The target is the proteinase inhibitor I42 chagasin domain-containing protein from Peteryoungia ipomoeae.

Target sequence: MPLEPEGNFLKTVLVTDADDETLITADLGDVLLVELEENPTTGYRWELTEKGDLPLVTSGFTPPADTAPGAGGLRRFSFDADTAVEHRLIFRLQRAWERPDQFIKSFKVIVRVRDN

Starting nanobody, numbered sequentially rather than by an antibody scheme: QVQLVETGGGLVQAGGSLRLSCAASGRSLSDLLIAWFRQAPGTEREFVALILPGFLTTYADSVKGRFVISRDNDKNMAYLQMNSLKSEDTAIYYCGATDNNARIIVRDSDSYDYWGQGTQVTVSS

Predicted structure:
Amino acid sequence: MPLEPEGNFLKTVLVTDADDETLITADLGDVLLVELEENPTTGYRWELTEKGDLPLVTSGFTPPADTAPGAGGLRRFSFDADTAVEHRLIFRLQRAWERPDQFIKSFKVIVRVRDN
Amino acid sequence: QVQLVETGGGLVQAGGSLRLSCAASGRSLSDLLIAWFRQAPGTEREFVALILPGFLTTYADSVKGRFVISRDNDKNMAYLQMNSLKSEDTAIYYCGATDNNARIIVRDSDSYDYWGQGTQVTVSS
Repeated sequence: MPLEPEGNFLKTVLVTDADDETLITADLGDVLLVELEENPTTGYRWELTEKGDLPLVTSGFTPPADTAPGAGGLRRFSFDADTAVEHRLIFRLQRAWERPDQFIKSFKVIVRVRDN
Repeated sequence: QVQLVETGGGLVQAGGSLRLSCAASGRSLSDLLIAWFRQAPGTEREFVALILPGFLTTYADSVKGRFVISRDNDKNMAYLQMNSLKSEDTAIYYCGATDNNARIIVRDSDSYDYWGQGTQVTVSS
């Protein structure tokens, strides 16, 4: 549902590692983009473990730029803010071949979607 | 402006229960994030529990499973039910609130604009 007349469109709300334990407010129709640092050569991968009613649209990995010394890449998750309620997102950094409780890091945000 | 007043504190034996109330006046609580924080002498204010306008809740690990936050928007009240109390729960409990729509750290007391004066909870062994 459009938020404004002609000239307005879907907004992307960026969420990064710095947003752990925060409340993020989005408007109905926004896209939520979560970007978390990951070094896949270690076998650890960010996995989405809780998302509420927020639909995950796509996910993928963006490798590091050739000129970024020591940096890992980014694991990205895209969600549509299509329900005007509050959602909890939880991600865990874990290895696929280990038990889920063997994760080494978690990332948690609350997303409040407003119907403006 | 909203004014918040906490009640329900007191002395209770370990294992007991108390219910704290947070009464709001001046405006409706319905759009506010409501949180309980606590402070023991010589420490910083510590997050306890949060309830959002849509009733989503989150808790500090130390109280999860023992404490329940709730709200009654018709009465303009928020509550903290405290069960299985321990001596380490002894503190002044504060009700905090904010209507901030910006990106905020929900466990940080600096994120909240309105505060009551607190109510003392003392848990004896």

Every structure and binding effect we discuss is computed, not measured.

## Mutant 1: L56K and I105F

We begin with L56K in the binder's CDR2 and I105F in CDR3. L56 makes a backbone hydrogen bond to the target's E86 and rests against E86, H87, R88 and I110, while I105 lies against target T22.

This mutant is predicted to bind far more weakly than the starting design, which remains our baseline. No reliable pose emerges, so we have no new contacts to inspect. Lysine may be unwelcome beside target R88, but either substitution could be responsible.

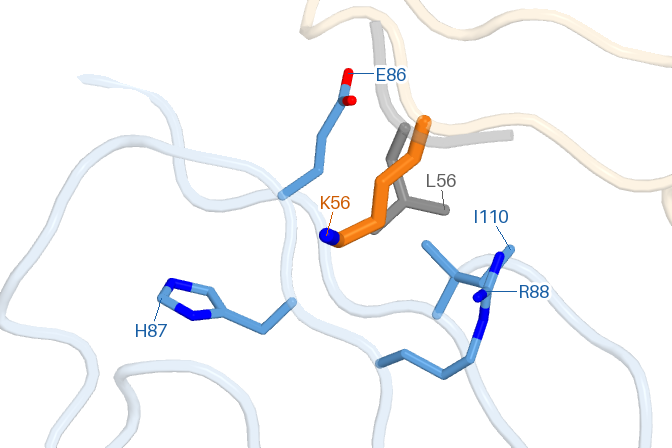
L56K near target E86, H87, R88 and I110, with the old side chain gray, the new one orange and target residues blue. Here and below, any dashes link polar atoms that lie close in one sampled model; only those that persist from model to model count as bonds in the text.

## Mutant 2: V106I

Next comes V106I alone. The binder's V106, in CDR3, pairs its backbone with target E21 and touches L23.

The predicted effect on target engagement is an improvement, and this becomes the baseline. Isoleucine keeps the backbone bond and now nestles against target E21, T22, L23 and I110. Binder T58 also reaches I110, although R103 and I105 each give up a packing contact. The extra carbon probably fills space that valine leaves open.

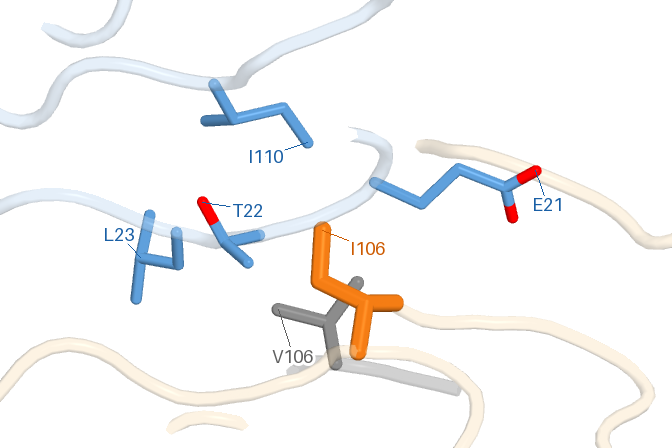
V106I with target E21, T22, L23 and I110.

## Mutant 3: L56P and N100D

Now take L56P with N100D. Binder L56 sits on target E86, H87, R88 and I110, while N100, in CDR3, only grazes target R112.

After these substitutions, we expect a large loss in affinity, so the baseline stands. The binder cannot be placed with confidence. Proline restricts the backbone and has no amide hydrogen, which could disrupt the bond to E86, though we cannot clear N100D.

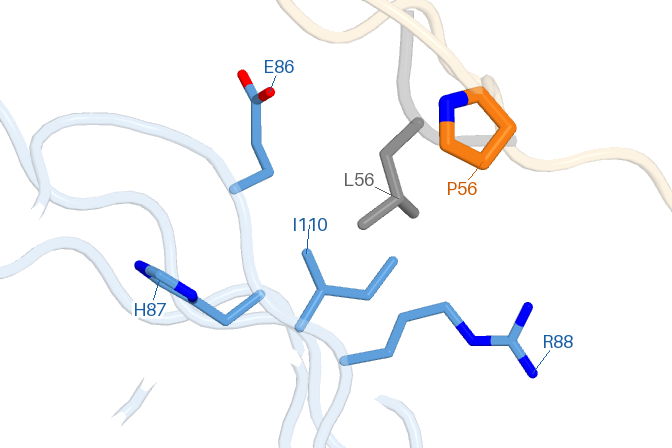
L56P with target E86, H87, R88 and I110.

## Mutant 4: N101D and R107K

Both N101D and R107K lie in CDR3. Binder N101 hydrogen-bonds to target R112 and, through a backbone bond, to T25. Binder R107 leans on target E21 and forms a salt bridge with it.

The binder carrying this pair is predicted to outperform the baseline, and we keep both. D101 retains the T25 bond and forms a salt bridge with target R114, while binder N100 gains a backbone bond to R112. K107 does what arginine did. The new charge pair is a plausible explanation, but neither substitution is tested alone.

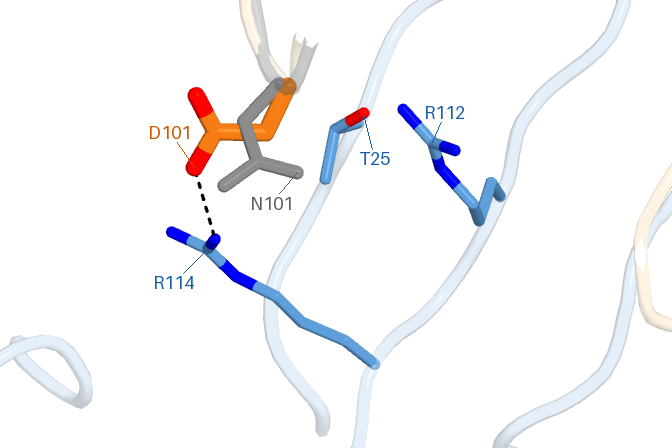
N101D with target T25, R112 and R114.

## Mutant 5: L33D and I105K

Here we have L33D in CDR1 and I105K in CDR3. Binder L33 rests on target L23, and I105 now only brushes target E21 and T22.

Modelled target engagement improves, and both substitutions join the baseline. D33 forms a salt bridge with target R112, and K105 hydrogen-bonds to the backbone of target A18. Binder L52 trades I110 for L23, and N100 loses its R112 bond. Each new charge seems suited to its surroundings, aspartate by an arginine and lysine by an acidic loop, but we cannot divide the credit.

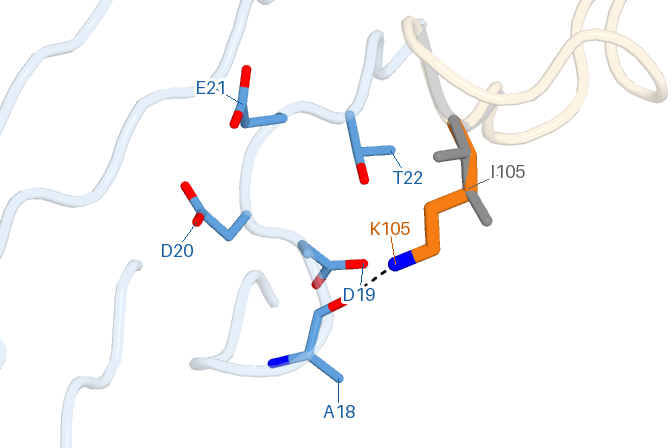
I105K with the target stretch from A18 to T22.

## Mutant 6: L56G and I104L

Consider L56G with I104L. Binder L56 covers the target patch from E86 to R88, plus I110. In CDR3, I104 touches target L23 and pairs backbones with it.

The prediction is a loss in affinity relative to the baseline, so neither is kept. L104 preserves both interactions. G56 keeps the backbone bond to E86 but has no side chain to cover the patch, and binder T58 leaves I110. That missing packing is the likelier cost.

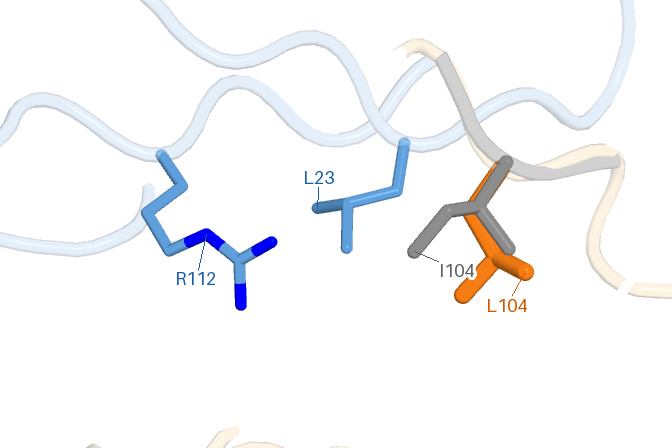
I104L with target L23 and R112.

## Mutant 7: D101N and R103Q

D101N and R103Q each remove a CDR3 charge. Binder D101 pairs with target R114. Binder R103 forms a salt bridge with target D19, hydrogen-bonds to the L14 backbone and lies against I24.

This mutant is predicted to underperform the baseline, which stays. N101 makes only glancing contacts. Q103 keeps I24 and hydrogen-bonds to D19, but misses L14. The bonds from binder L56 to E86 and K105 to A18 also vanish. Losing both salt bridges probably matters, in unknown proportions.

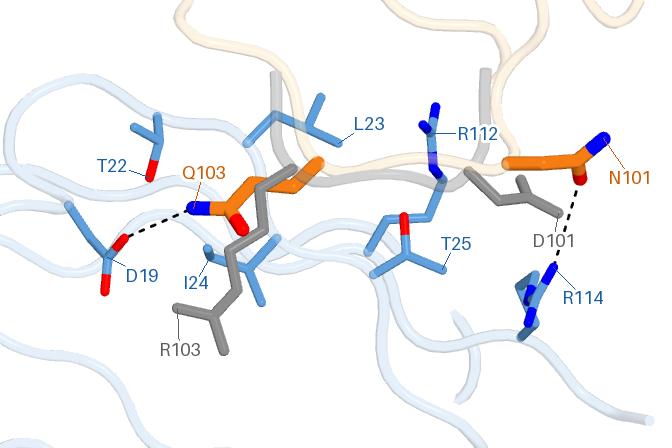
R103Q and D101N with target D19, I24, T25, R112 and R114.

## Mutant 8: L56Y and I106V

L56Y comes with I106V, a return to the starting residue. Binder L56 touches target E86, H87, R88 and I110, and I106 spans target E21 to L23 and reaches I110.

Predicted engagement is reduced, and we discard the pair. Y56 touches only E86 and I110, and binder positions 54, 56 and 57 lose their backbone bonds to the target. V106 lets go of L23 and I110. Valine's shorter reach fits mutant 2, and the bulky tyrosine may also displace CDR2.

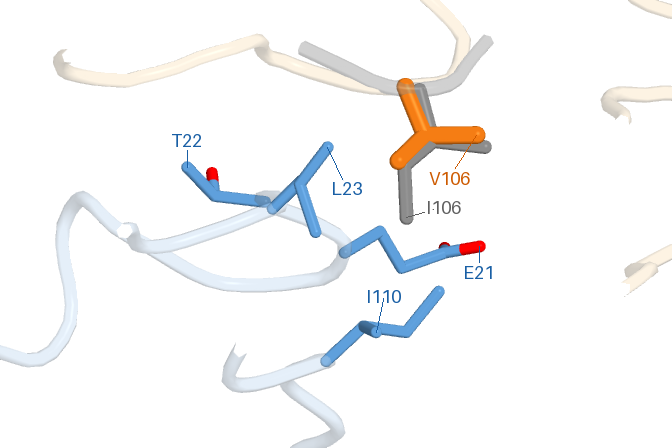
I106V with target E21, T22, L23 and I110.

## Mutant 9: P53K and L56H

Within CDR2, we try P53K and L56H. Binder P53 skims target E86 and R112, while L56 occupies its patch around target H87.

After this pair, the binder is expected to lose affinity, leaving the baseline unchanged. K53 presses against R112, putting positive charges together. H56 keeps the E86 bond but loses H87, and binder L52 replaces T58 on target I110. Repulsion and a poorer fit could both contribute.

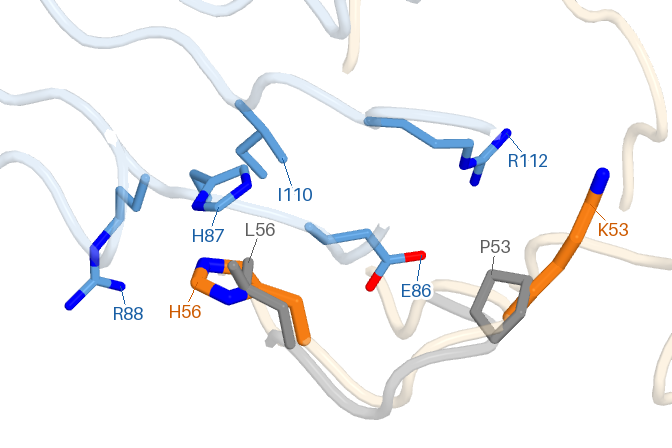
L56H and P53K with target E86, H87, R88, I110 and R112.

## Mutant 10: L52R

L52R is a single substitution in CDR2, where the binder's leucine lies against target L23 and E86.

This binder is predicted to fall far below the baseline and is dropped. R52 keeps both contacts and adds a salt bridge to E86, but sits close to target R112. Binder D33 loses its bridge to R112, which D101 picks up, and G54 and L56 lose their bonds to E86. The new charge apparently disrupts more than its salt bridge repays.

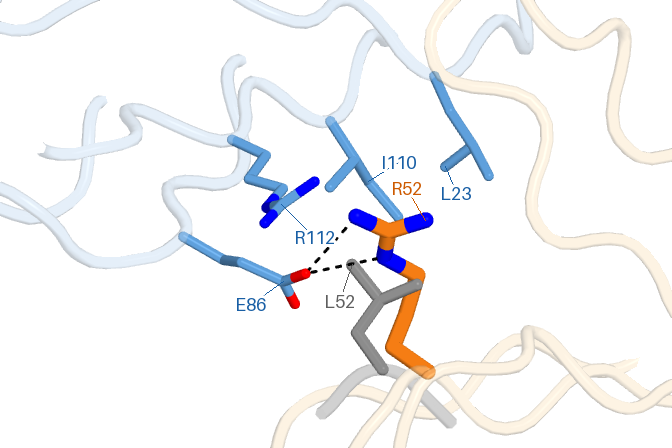
L52R with target L23, E86, I110 and R112.

## Mutant 11: L56F and R103N

Next are L56F and R103N. Binder L56 bonds to target E86 and packs beside it, while R103 engages target L14, D19 and I24.

Computed engagement is lower than the baseline's, so we move on without them. F56 loses H87 and the E86 bond, and binder G54 loses its E86 bond too. N103 keeps I24 and bonds to the target's T25 backbone, but abandons L14 and D19. Asparagine probably lacks the necessary reach and charge, and the ring may fit less well.

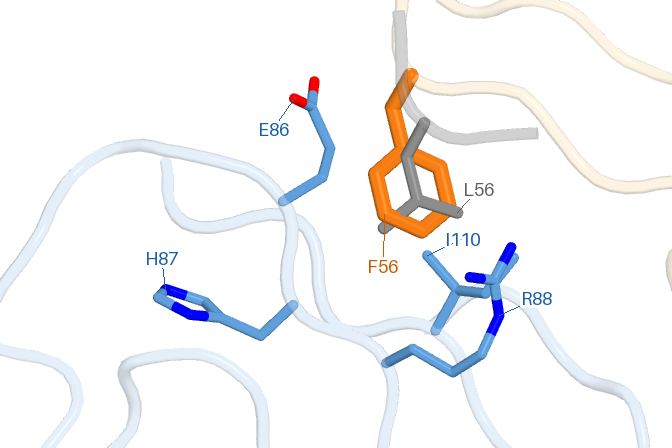
L56F with target E86, H87, R88 and I110.

## Mutant 12: R103I and K107R

Now R103I accompanies K107R. Binder R103 holds target L14, D19 and I24, and K107 pairs with target E21.

We predict a loss in affinity, and the baseline holds. R107 reproduces lysine's contacts, whereas I103 merely grazes target L23. Binder N100 regains its R112 bond, but L56 and K105 lose their hydrogen bonds. Suspicion falls mainly on position 103, since isoleucine cannot replace arginine's polar interactions.

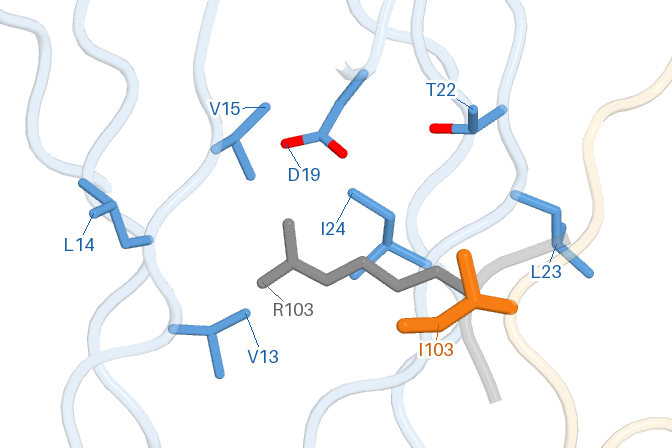
R103I with target L14, D19, L23 and I24.

## Mutant 13: G54N and T57P

Back in CDR2, we have G54N and T57P. Binder G54 and T57 make backbone hydrogen bonds to target E86 and R88, respectively.

The mutant is predicted to bind less well than the baseline and is set aside. P57 keeps its bond, but N54 hardly meets E86, and binder L56 loses both its E86 bond and H87. The loop may need glycine's flexibility, or proline may strain it.

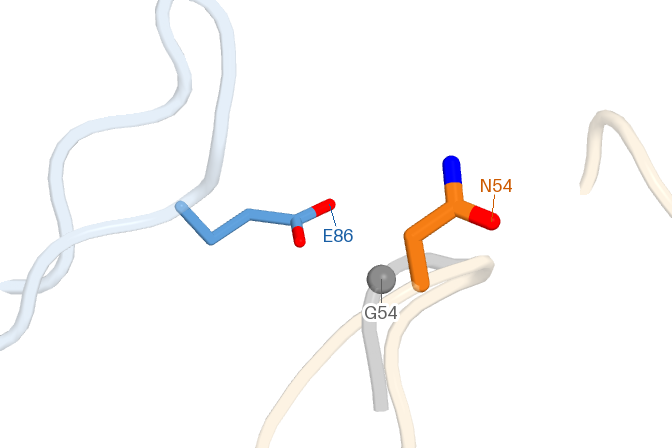
G54N with target E86.

## Mutant 14: L56F and I104G

This time L56F is paired with I104G. Binder L56 lies on target E86, H87, R88 and I110, and I104 on target L23.

Engagement is predicted to decline, so the baseline remains. F56 again loses H87 and the E86 bond. G104 keeps its backbone pairing but no longer covers L23. Binder R103 and K105 gain contacts nearby, yet these apparently cannot make up for the losses at the substituted sites.

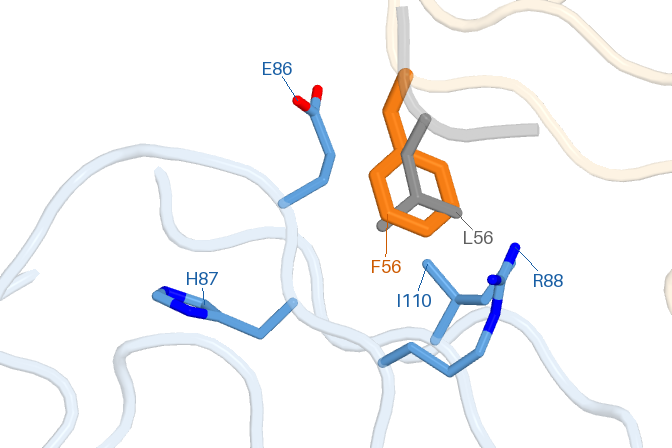
L56F with target E86, H87, R88 and I110.

## Mutant 15: N100Y and K105L

In CDR3, we turn to N100Y and K105L. Binder N100 is only just in contact with target R112, and K105 bonds to the target's A18 backbone.

After these substitutions, expected affinity falls below the baseline, and neither is retained. Y100 gains a backbone bond to R112, but L105 only skims target E21 and T22, and binder L56 loses its E86 bond. Like the original isoleucine, leucine seems to offer this acidic loop little, though tyrosine may share the blame.

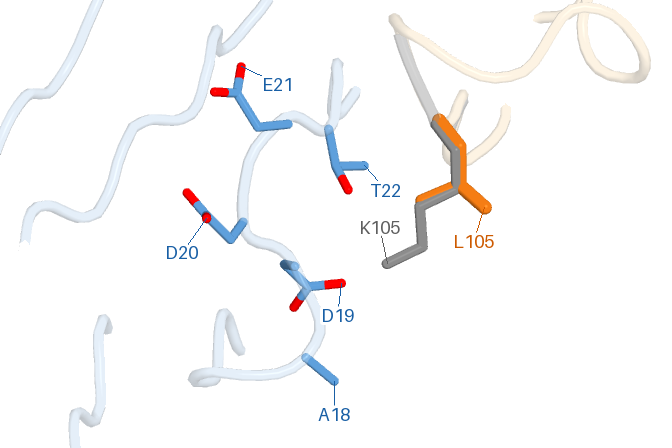
K105L with the target stretch from A18 to T22.

## Mutant 16: L52Q and R103S

L52Q and R103S involve both CDR2 and CDR3. Binder L52 touches target L23 and E86, while R103 reaches target L14, D19 and I24.

This binder is predicted to underperform the baseline by a wide margin, and we leave it behind. It adopts a different pose, with Q52 hydrogen-bonding to target S59 and S103 lightly touching target S59, G60 and F61. Removing both anchors may leave too little to hold the original site.

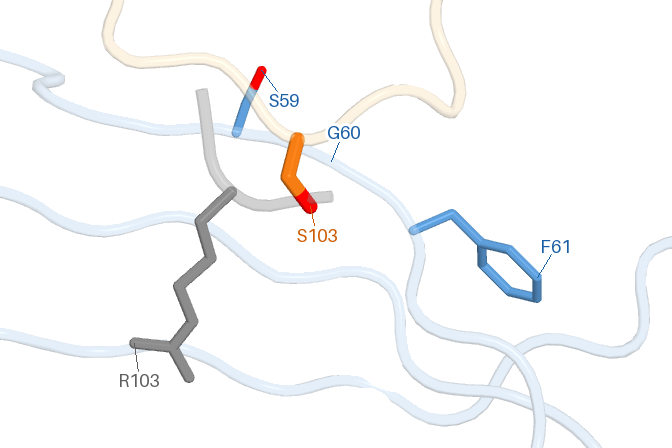
R103S with target S59, G60 and F61, the old binder laid onto the new pose.

## Mutant 17: I106L

I106L alone swaps one isomer for another. Binder I106 pairs backbones with target E21 and contacts E21, T22, L23 and I110.

Modelled engagement is reduced, so isoleucine stays. L106 keeps the backbone bond and all the packing except on E21. Binder L56 loses its E86 bond, and L52 replaces T58 on I110. Since size is unchanged, side-chain shape probably matters here.

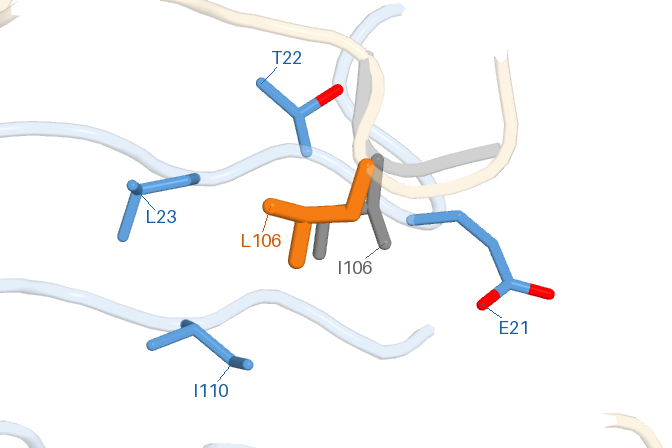
I106L with target E21, T22, L23 and I110.

## Mutant 18: D101S and I106L

Here I106L comes with D101S. Binder D101 forms its salt bridge with target R114, and I106 sits on target E21 to L23 and I110.

The prediction is a loss in affinity against the baseline, and the pair is not adopted. S101 gives up the bridge, although it and binder A102 make backbone bonds to target T25. L106 retains all of isoleucine's contacts this time, so contacts alone do not explain leucine's earlier cost. The missing charge may add to it.

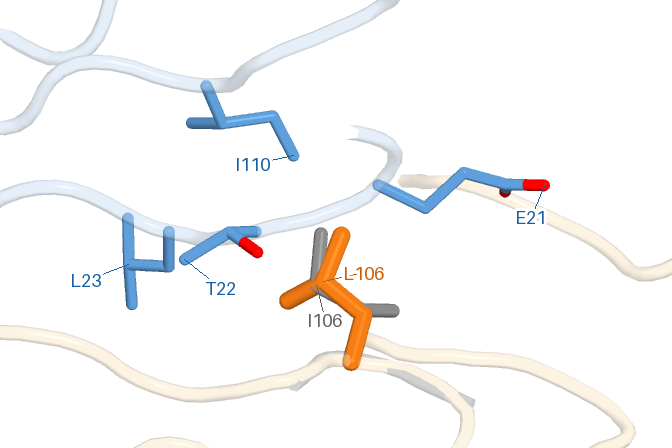
I106L with target E21, T22, L23 and I110.

## What this target wants

The best design is mutant 5, carrying L33D, N101D, I105K, V106I and R107K. It has a confidently modelled interface and is predicted to bind far better than the starting nanobody.

Final sequence: QVQLVETGGGLVQAGGSLRLSCAASGRSLSDLDIAWFRQAPGTEREFVALILPGFLTTYADSVKGRFVISRDNDKNMAYLQMNSLKSEDTAIYYCGATDNDARIKIKDSDSYDYWGQGTQVTVSS

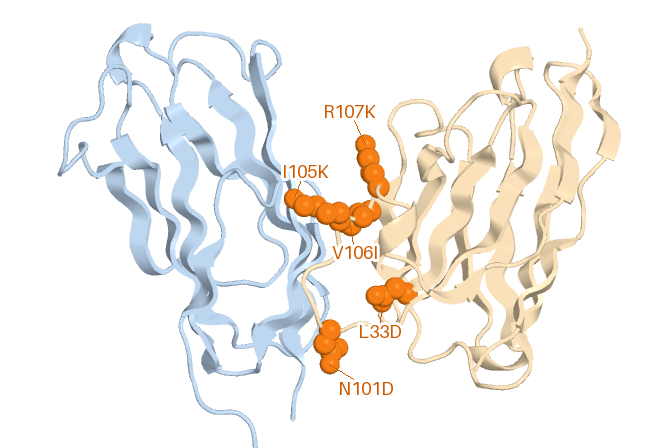
The final complex, with the target pale blue, the binder pale orange and side chains that differ from the start as orange spheres.

The predictions favor a CDR3 that pairs its backbone with target L23 and E21 through binder positions 104 and 106, with an aliphatic side chain at 104 and isoleucine, rather than valine or leucine, at 106. They also favor matched charges. Binder R103, K105 and a basic residue at 107 face the target's acidic loop from A18 to E21, while binder D33 and D101 meet target R112 and R114. These charges were varied in pairs of substitutions, so their individual worth is uncertain.

In CDR2, the predictions favor leucines at 52 and 56, with G54, L56 and T57 keeping their backbone bonds to target E86 and R88. Every mutant replacing L56 or R103 fares worse, though each also carries another substitution. The things to avoid appear to be positive charge near target R112, rings or glycine at binder position 56, shorter neutral residues at 103, and changes that pull CDR2 away from E86.